Case study: a three-helix minibinder against a DUF6514 family protein from Clostridium

The surface that the binder covers is mostly helical and chemically mixed. Exposed methionine, isoleucine, leucine and tyrosine side chains form a greasy patch, with a histidine and an acidic residue beside it. At one edge, strands contribute an acid and a lysine, and a short loop adds a small polar residue. The target is a DUF6514 family protein from Clostridium, and the binder is a minibinder of 63 residues. All structures and effects described here are computed, not measured by experiment.

Target sequence: MLVVESLKRNFYDENSQKEYFYRLTVKNYEDEDFYGIEIERHDFEKNNLVNIEREYMDYVETDRTKALELLEMVWENQVSPIHLIDILGAYSDNTIERYSLNKELFCV

Starting binder sequence: MSELAKRMMEFIKENYRKYKTEDEFDDYLQEDVGIYSLGFSLKELAQIFSLIDNLFEEKKKEQ

This is the structural model for those sequences.
């Protein structure tokens, strides 16, 4: 797995802060590049790290431009790691299905 | 933003306090409301869950 792009977002209030890291990843599977998204959140209370949430999906998109658009969308909306799979799960399933269908058509 | 997404956001603002935790409310939205079957775009879902995160964060500050 290789991180191709990384974006950061900070949330602050009086006694707590959250740091969000949004990463676009790539991995090769059967000579095809698949882009994934990772979201990591660090929770601080009075400058002490008190919690880390992390989630990732490996097979979100095959087109880099579309993958970057998805990364920007989750970054712009401050998507939490706890919601990554809920929001993108069906999208990722569709990407995997398209790859499987295309592979059948070209393997004749 | 669709009218359905605006109505969902108002519904969320009116109902989130009925649930102790965000996980419980997320489960309610999935199981009882069917939020993932209503045709929201990815951006609309992200905005909806961002609202939920913010509301539960504000509720936590009211301790």
């Amino acid at each position: 797995m290789l991180v191709v792009e990384s974006l950061k977002r900070n949330f602050y209030d009086e006694n707590s802060q959250k740091e969000y890291f949004y990463r676009l990843t790539v991995k090769n599977y059967e000579d095809e590049d698949f882009y994934g998204i990772e979201i990591e959140r660090h929770d601080f209370e009075k400058n002490n790290l008190v919690n880390i949430e992390r989630e990732y999906m490996d097979y979100v998109e095959t087109d880099r431009t579309k993958a970057l658009e998805l990364l920007e969308m989750v970054w712009e909306n401050q998507v939490s790691p706890i919601h990554l799979i809920d929001i993108l799960g069906a999208y990722s399933d569709n990407t995997i299905e398209r790859y499987s269908l295309n592979k059948e058509l070209f393997c004749v | 933003m669709s009218e359905l997404a605006k109505r969902m956001m108002e519904f969320i603002k009116e109902n989130y306090r009925k649930y102790k935790t965000e996980d419980e409310f997320d489960d309610y939205l999935q199981e009882d409301v069917g939020i993932y079957s209503l045709g929201f775009s990815l951006k609309e879902l992200a905005q909806i869950f961002s609202l939920i995160d913010n509301l539960f964060e504000e509720k936590k500050k009211e301790q």

In the starting model, helix 3 of the binder supplies most of the contacts. Its Leu42 rests against the target's Leu88 and Tyr91, Lys43 against Met73, Leu45 against Ile87, Ala46 against Asn77, and Phe49 against His83 and Ile87. Ser50 hydrogen-bonds to the backbone of Asn77. Near the far end of the helix, Glu57 pairs with Lys18 but also lies near Asp13, while Lys61 forms a salt bridge with Asp13. Outside this helix, Asp26 on helix 2 hydrogen-bonds to His83, and Tyr36 in a loop sits against Asp86. This design is the first baseline.

Trial 1 combines D53E + K61R, both on helix 3. The pair ranks far worse, and the baseline stays. Asp53 makes only slight contact with the target's Gln78, Ser80 and His83; Glu53 gains hydrogen bonds to Tyr20 and Ser80 and a salt bridge with Arg41. Arg61, however, loses Lys61's steady contact with Asp13, and Phe49 loses Ile87. These losses may outweigh the new polar contacts, but the pair does not show which mutation is responsible.

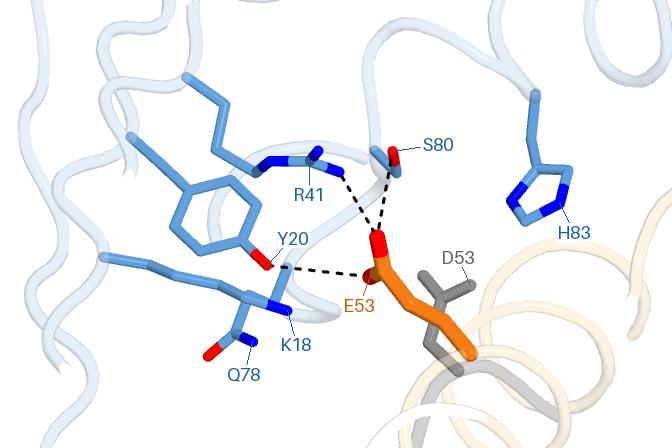
D53E on the binder, with the old side chain in gray, the new one in orange and target residues including Tyr20, Arg41 and Ser80 in blue. Only one of the repeated predictions is pictured each time, with dashes for its possible hydrogen bonds; only those that persist from model to model count as bonds in the text.

Trial 2 tests E22F + K61N, on helices 2 and 3. The predicted effect is negative, so the baseline is kept. Glu22 has little contact with the target, whereas Phe22 covers Ile82 and His83. Asn61 replaces the salt bridge to Asp13 with hydrogen bonds to Asp13 and Asn15. Elsewhere, Asp26 loses its hydrogen bond to His83 and Phe49 its contact with Ile87. Losing a positive charge beside Asp13 is a plausible cost, though the two mutations cannot be separated.

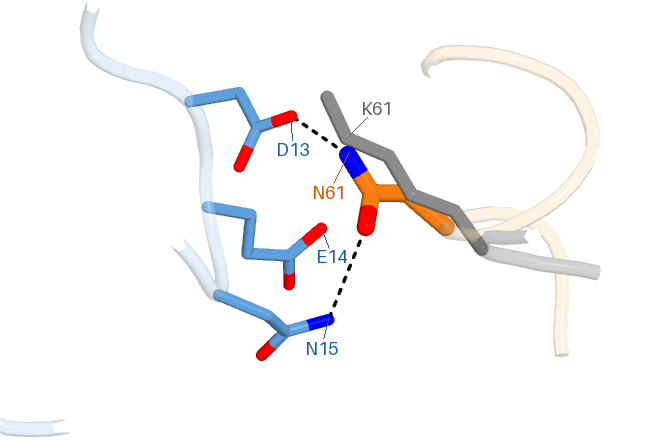
K61N on the binder, beside the target's Asp13, Glu14 and Asn15.

Trial 3 makes a single change on helix 2, E22M. It ranks better than the baseline and replaces it. Glu22 only grazes Ile82 and His83, but Met22 lies firmly against both. An uncharged, greasy side chain probably suits Ile82 better than an acid does. In the new model Asp26 also comes near Asp86, an unfavorable pairing of like charges, while Glu57 rests against Lys18 and is no longer close to Asp13.

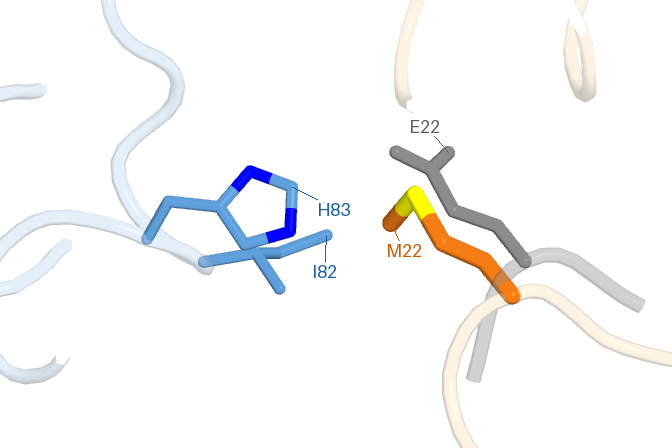
E22M on the binder, beside the target's Ile82 and His83.

Trial 4 places an aromatic ring on helix 3 with Q47F. This mutation is expected to hurt badly, and the baseline is unchanged. Gln47 has only marginal contact with the target's Asn77, and Phe47 has no more. The contacts therefore do not explain the size of the drop.

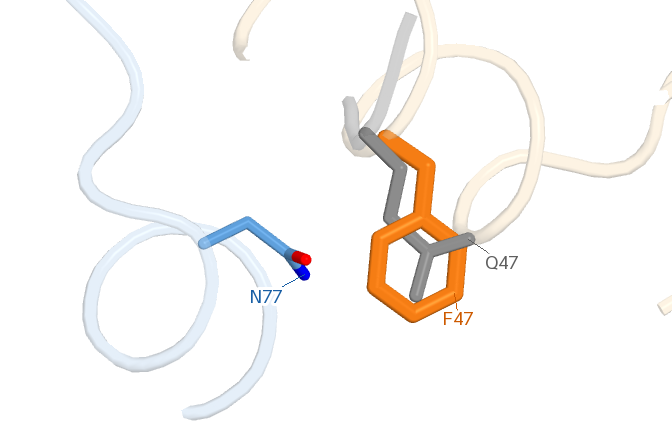
Q47F on the binder, beside the target's Asn77.

Trial 5 joins Y36E, in the loop, with Q47M, on helix 3. Together they leave the predicted ranking about where it was, and the baseline stands. Tyr36 rests against Asp86; Glu36 instead brings a second negative charge near that acid, which would normally be unfavorable. Met47 touches Asn77 as lightly as Gln47 does, and Glu57 loses its contact with Lys18. Any penalty from the like charges is either small or offset, and the pair cannot show which.

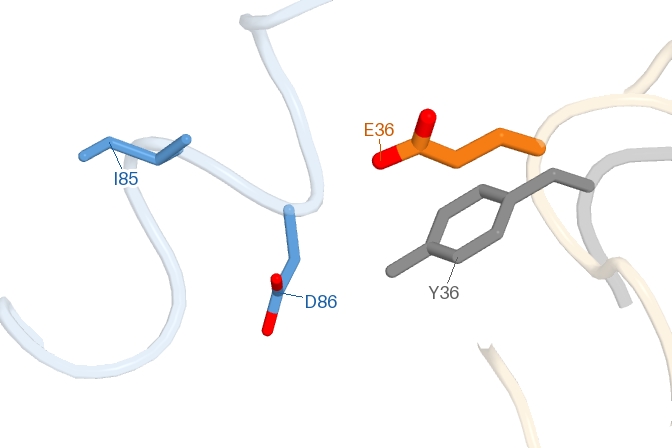
Y36E on the binder, beside the target's Ile85 and Asp86.

Trial 6 introduces two histidines, D26H + F49H, on helices 2 and 3. The design ranks far worse, leaving the baseline in place. Asp26 gives up its hydrogen bond to His83, and His26 rests against that residue instead. His49 still meets His83 and Ile87 but loses Asp86, and Met22 loses both of its target contacts. A more polar ring at position 49 may suit Ile87 less well than phenylalanine, but the share of each mutation is unknown.

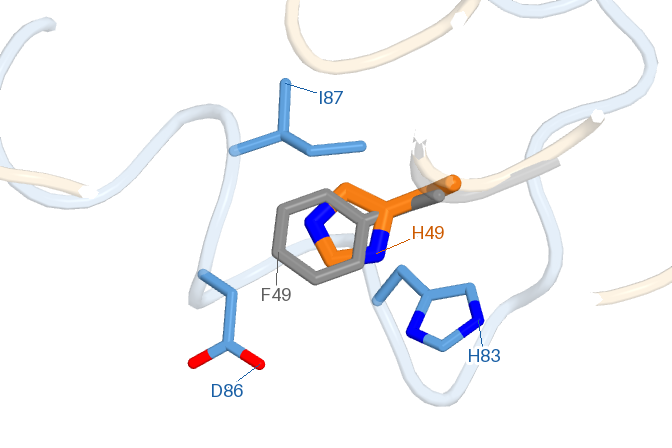
F49H on the binder, beside the target's His83, Asp86 and Ile87.

Trial 7 returns to the far end of helix 3 with K61R alone. No real change is predicted, and the baseline is retained. Lysine and arginine both lie against Asp13 and form a salt bridge with it. The likely reason for the tie is that both carry the positive charge that this acid can pair with.

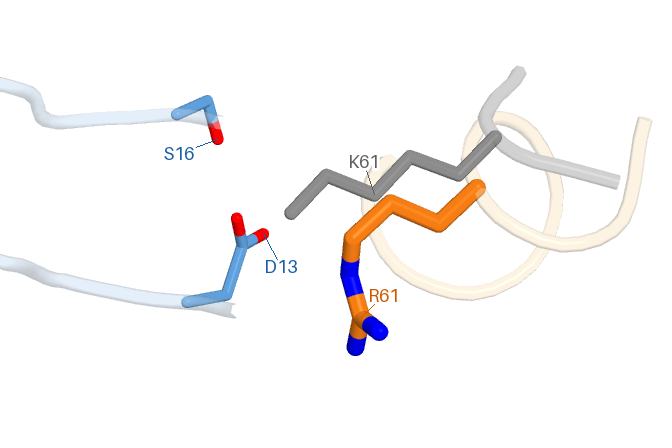
K61R on the binder, beside the target's Asp13 and Ser16.

Trial 8 pairs F49Y + D53E, both on helix 3. It is predicted to bind much more weakly than the baseline, which remains. Tyr49 keeps Phe49's contacts with His83, Asp86 and Ile87. Glu53 turns slight contacts into a salt bridge with Arg41 and a hydrogen bond to Ser80, and Tyr36 gains a hydrogen bond to the backbone of Asp86. On contacts alone the design looks no poorer, so they do not account for the result, nor can either mutation be singled out.

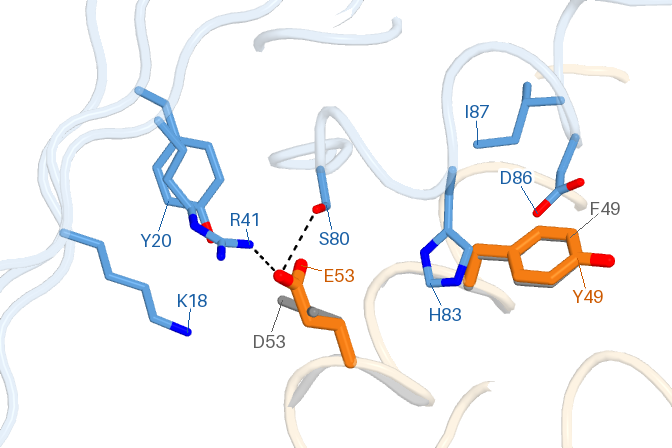
D53E and F49Y on the binder, beside target residues including Arg41, Ser80, His83 and Ile87.

Trial 9 exchanges one basic residue for another near the start of helix 3, K43R. The two designs rank about level, so the baseline is not replaced. Arg43 stays against Met73, as Lys43 does, and adds a salt bridge with Glu76. Tyr36 gains a hydrogen bond to the backbone of Asp86 and Leu42 a contact with Met73, while Glu57 loses Lys18. The extra salt bridge brings no visible predicted benefit, perhaps because it lies at an exposed edge.

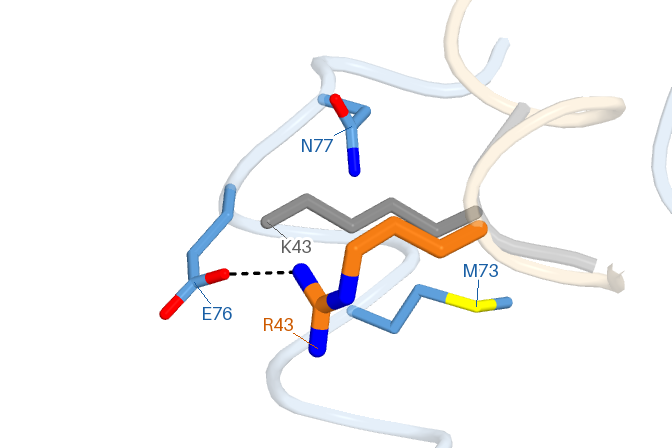
K43R on the binder, beside the target's Met73, Glu76 and Asn77.

Trial 10 changes helix 2 with D26Y. The predicted effect is strongly negative, and the baseline holds. Tyr26 keeps a hydrogen bond to His83 and also lies against it, and the like-charge approach to Asp86 disappears. Met22, however, loses Ile82 and His83, and Glu57 loses Lys18. The much larger tyrosine may disturb its neighbors on this face, which would make the added contact a poor exchange.

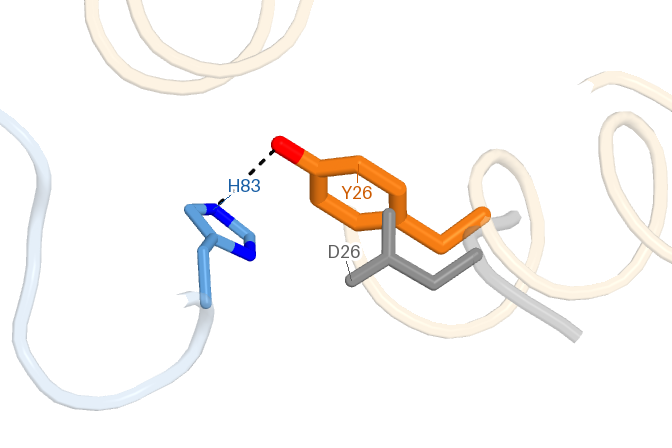
D26Y on the binder, beside the target's His83.

Trial 11 swaps one greasy side chain for another on helix 3, L45M. The ranking hardly moves, and the baseline stays. Leu45 and Met45 both touch Ile87 only lightly, and Glu57's contact with Lys18 is lost. The similar size and polarity of the two side chains fit the neutral outcome.

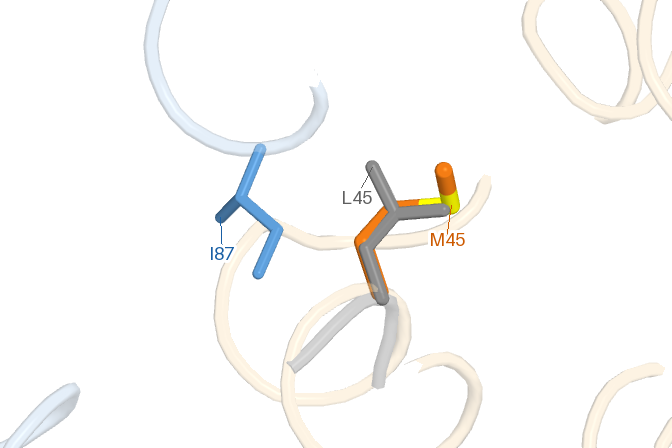
L45M on the binder, beside the target's Ile87.

Trial 12 reverses a charge on helix 3 with D53R. This ranks far worse, and the baseline is kept. Asp53 has slight contact with Tyr20, Arg41, Ser80 and His83. Arg53 instead lies against Gln78 and hydrogen-bonds to its backbone. Leu42 gains Ile87, while Glu57 loses Lys18. The new contacts do not compensate; one possible reason is that the side chain is too long for this position.

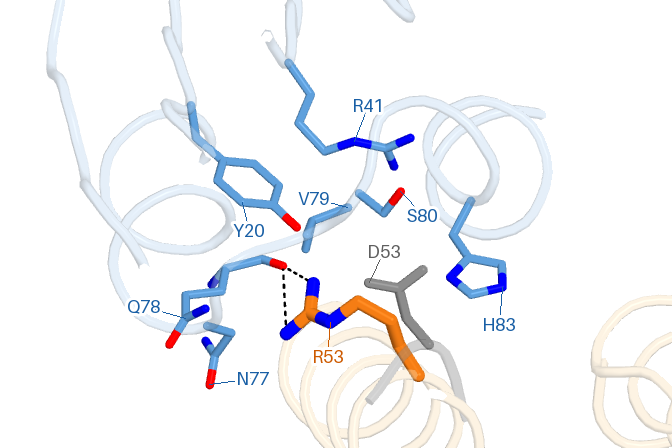
D53R on the binder, beside target residues including Arg41, Gln78, Ser80 and His83.

Trial 13 shortens a side chain on helix 3, Q47A. The mutation is expected to hurt, so the baseline does not change. Ala47 touches Asn77 as faintly as Gln47 does, and no other contact shifts. Nothing at the interface explains the loss.

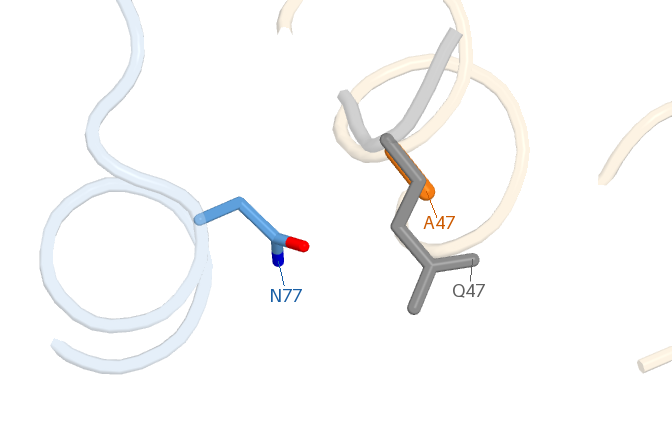
Q47A on the binder, beside the target's Asn77.

Trial 14 introduces two prolines, M1P + L42P, at the start of the chain and near the start of helix 3. The design ranks higher and becomes the new baseline. Neither Met1 nor Pro1 has a steady target contact. Pro42 keeps Leu42's place against Leu88 and Tyr91, which is consistent with its being compact and nonpolar. Ala46 gains Ile87, Asp26 is no longer close to Asp86, and Glu57 loses Lys18. The gain belongs to the pair, since neither proline is tested alone.

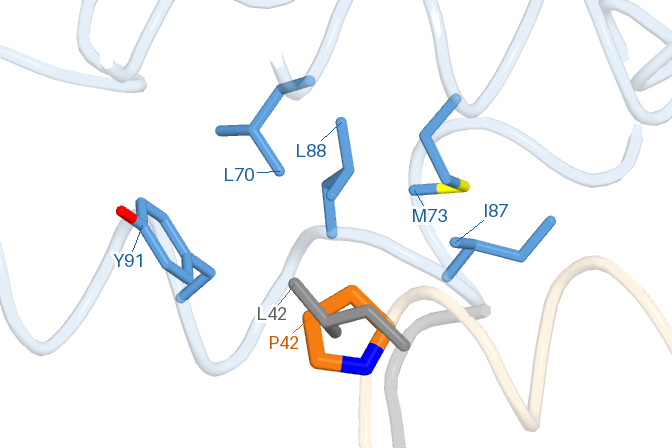
L42P on the binder, beside target residues including Met73, Ile87, Leu88 and Tyr91.

Trial 15 replaces the aromatic residue in the loop, Y36L. It is predicted to bind more tightly, and it takes over as the baseline. Leu36 still rests against Asp86, as Tyr36 does, and Gln30 on helix 2 now hydrogen-bonds to the same acid. The smaller leucine may leave Gln30 more room to reach Asp86.

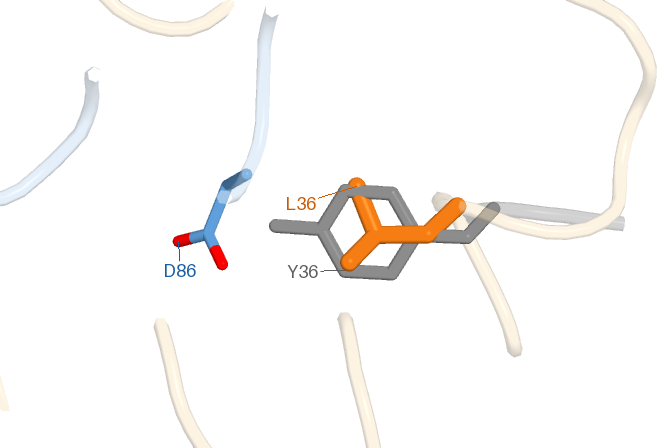
Y36L on the binder, beside the target's Asp86.

Trial 16 combines K43T + Q47M on helix 3. The ranking is essentially unchanged, and the baseline stays. Thr43 remains against Met73 despite losing the positive charge, and Met47 has the same faint contact with Asn77 as Gln47. With the main contacts preserved, a neutral result is unsurprising.

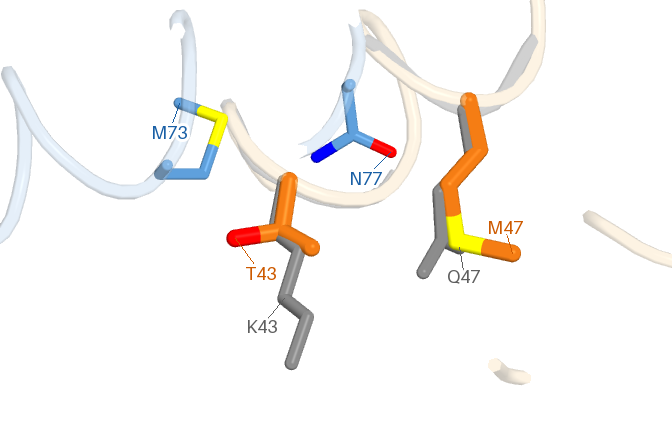
K43T and Q47M on the binder, beside the target's Met73 and Asn77.

The best design is therefore the one from trial 15, which carries M1P, E22M, Y36L and L42P. It ranks far better than the starting design, and its modelled interface is confident.

Final binder sequence: PSELAKRMMEFIKENYRKYKTMDEFDDYLQEDVGILSLGFSPKELAQIFSLIDNLFEEKKKEQ

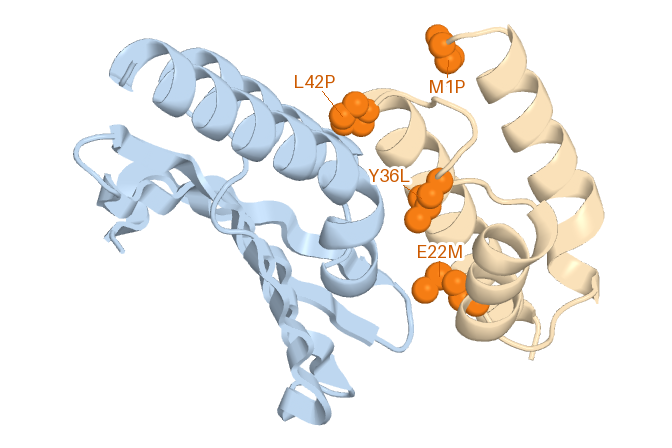
The whole final complex, with the target in pale blue, the binder in pale orange and the side chains that differ from the start as orange spheres.

For this target, the predictions favor a helix 3 that sets nonpolar side chains against the greasy patch. Position 42 takes a compact one, proline, against Leu88 and Tyr91, though its benefit is known only together with M1P. Position 45 accepts leucine or methionine near Ile87. Phenylalanine at 49 spans His83, Asp86 and Ile87; histidine and tyrosine there appear only in designs that rank far worse, each alongside another mutation. Ala46 and Ser50, which meet Asn77, are never varied.

On helix 2, methionine at 22 is favored over glutamate beside Ile82 and His83, while phenylalanine is tested only with K61N. Aspartate at 26 is best kept for its hydrogen bond to His83: tyrosine is clearly unfavorable, and histidine fares badly in a pair. In the loop, leucine at 36 is preferred to tyrosine against Asp86.

At the edge, a positive charge at 61 suits Asp13. Arginine matches lysine when tested alone, and the poor result in trial 1 comes with D53E. Position 43 is tolerant, with lysine, arginine and, in a pair, threonine ranking alike.

The main things to avoid are changes at 53 and careless ones at 47. Arginine at 53 ranks far worse alone, as does glutamate in both of its pairs, even though each gains contacts. At 47, alanine and especially phenylalanine are unfavorable, while methionine is neutral in pairs, for reasons the contacts do not reveal. Added contacts alone are therefore a poor guide to the predicted ranking here.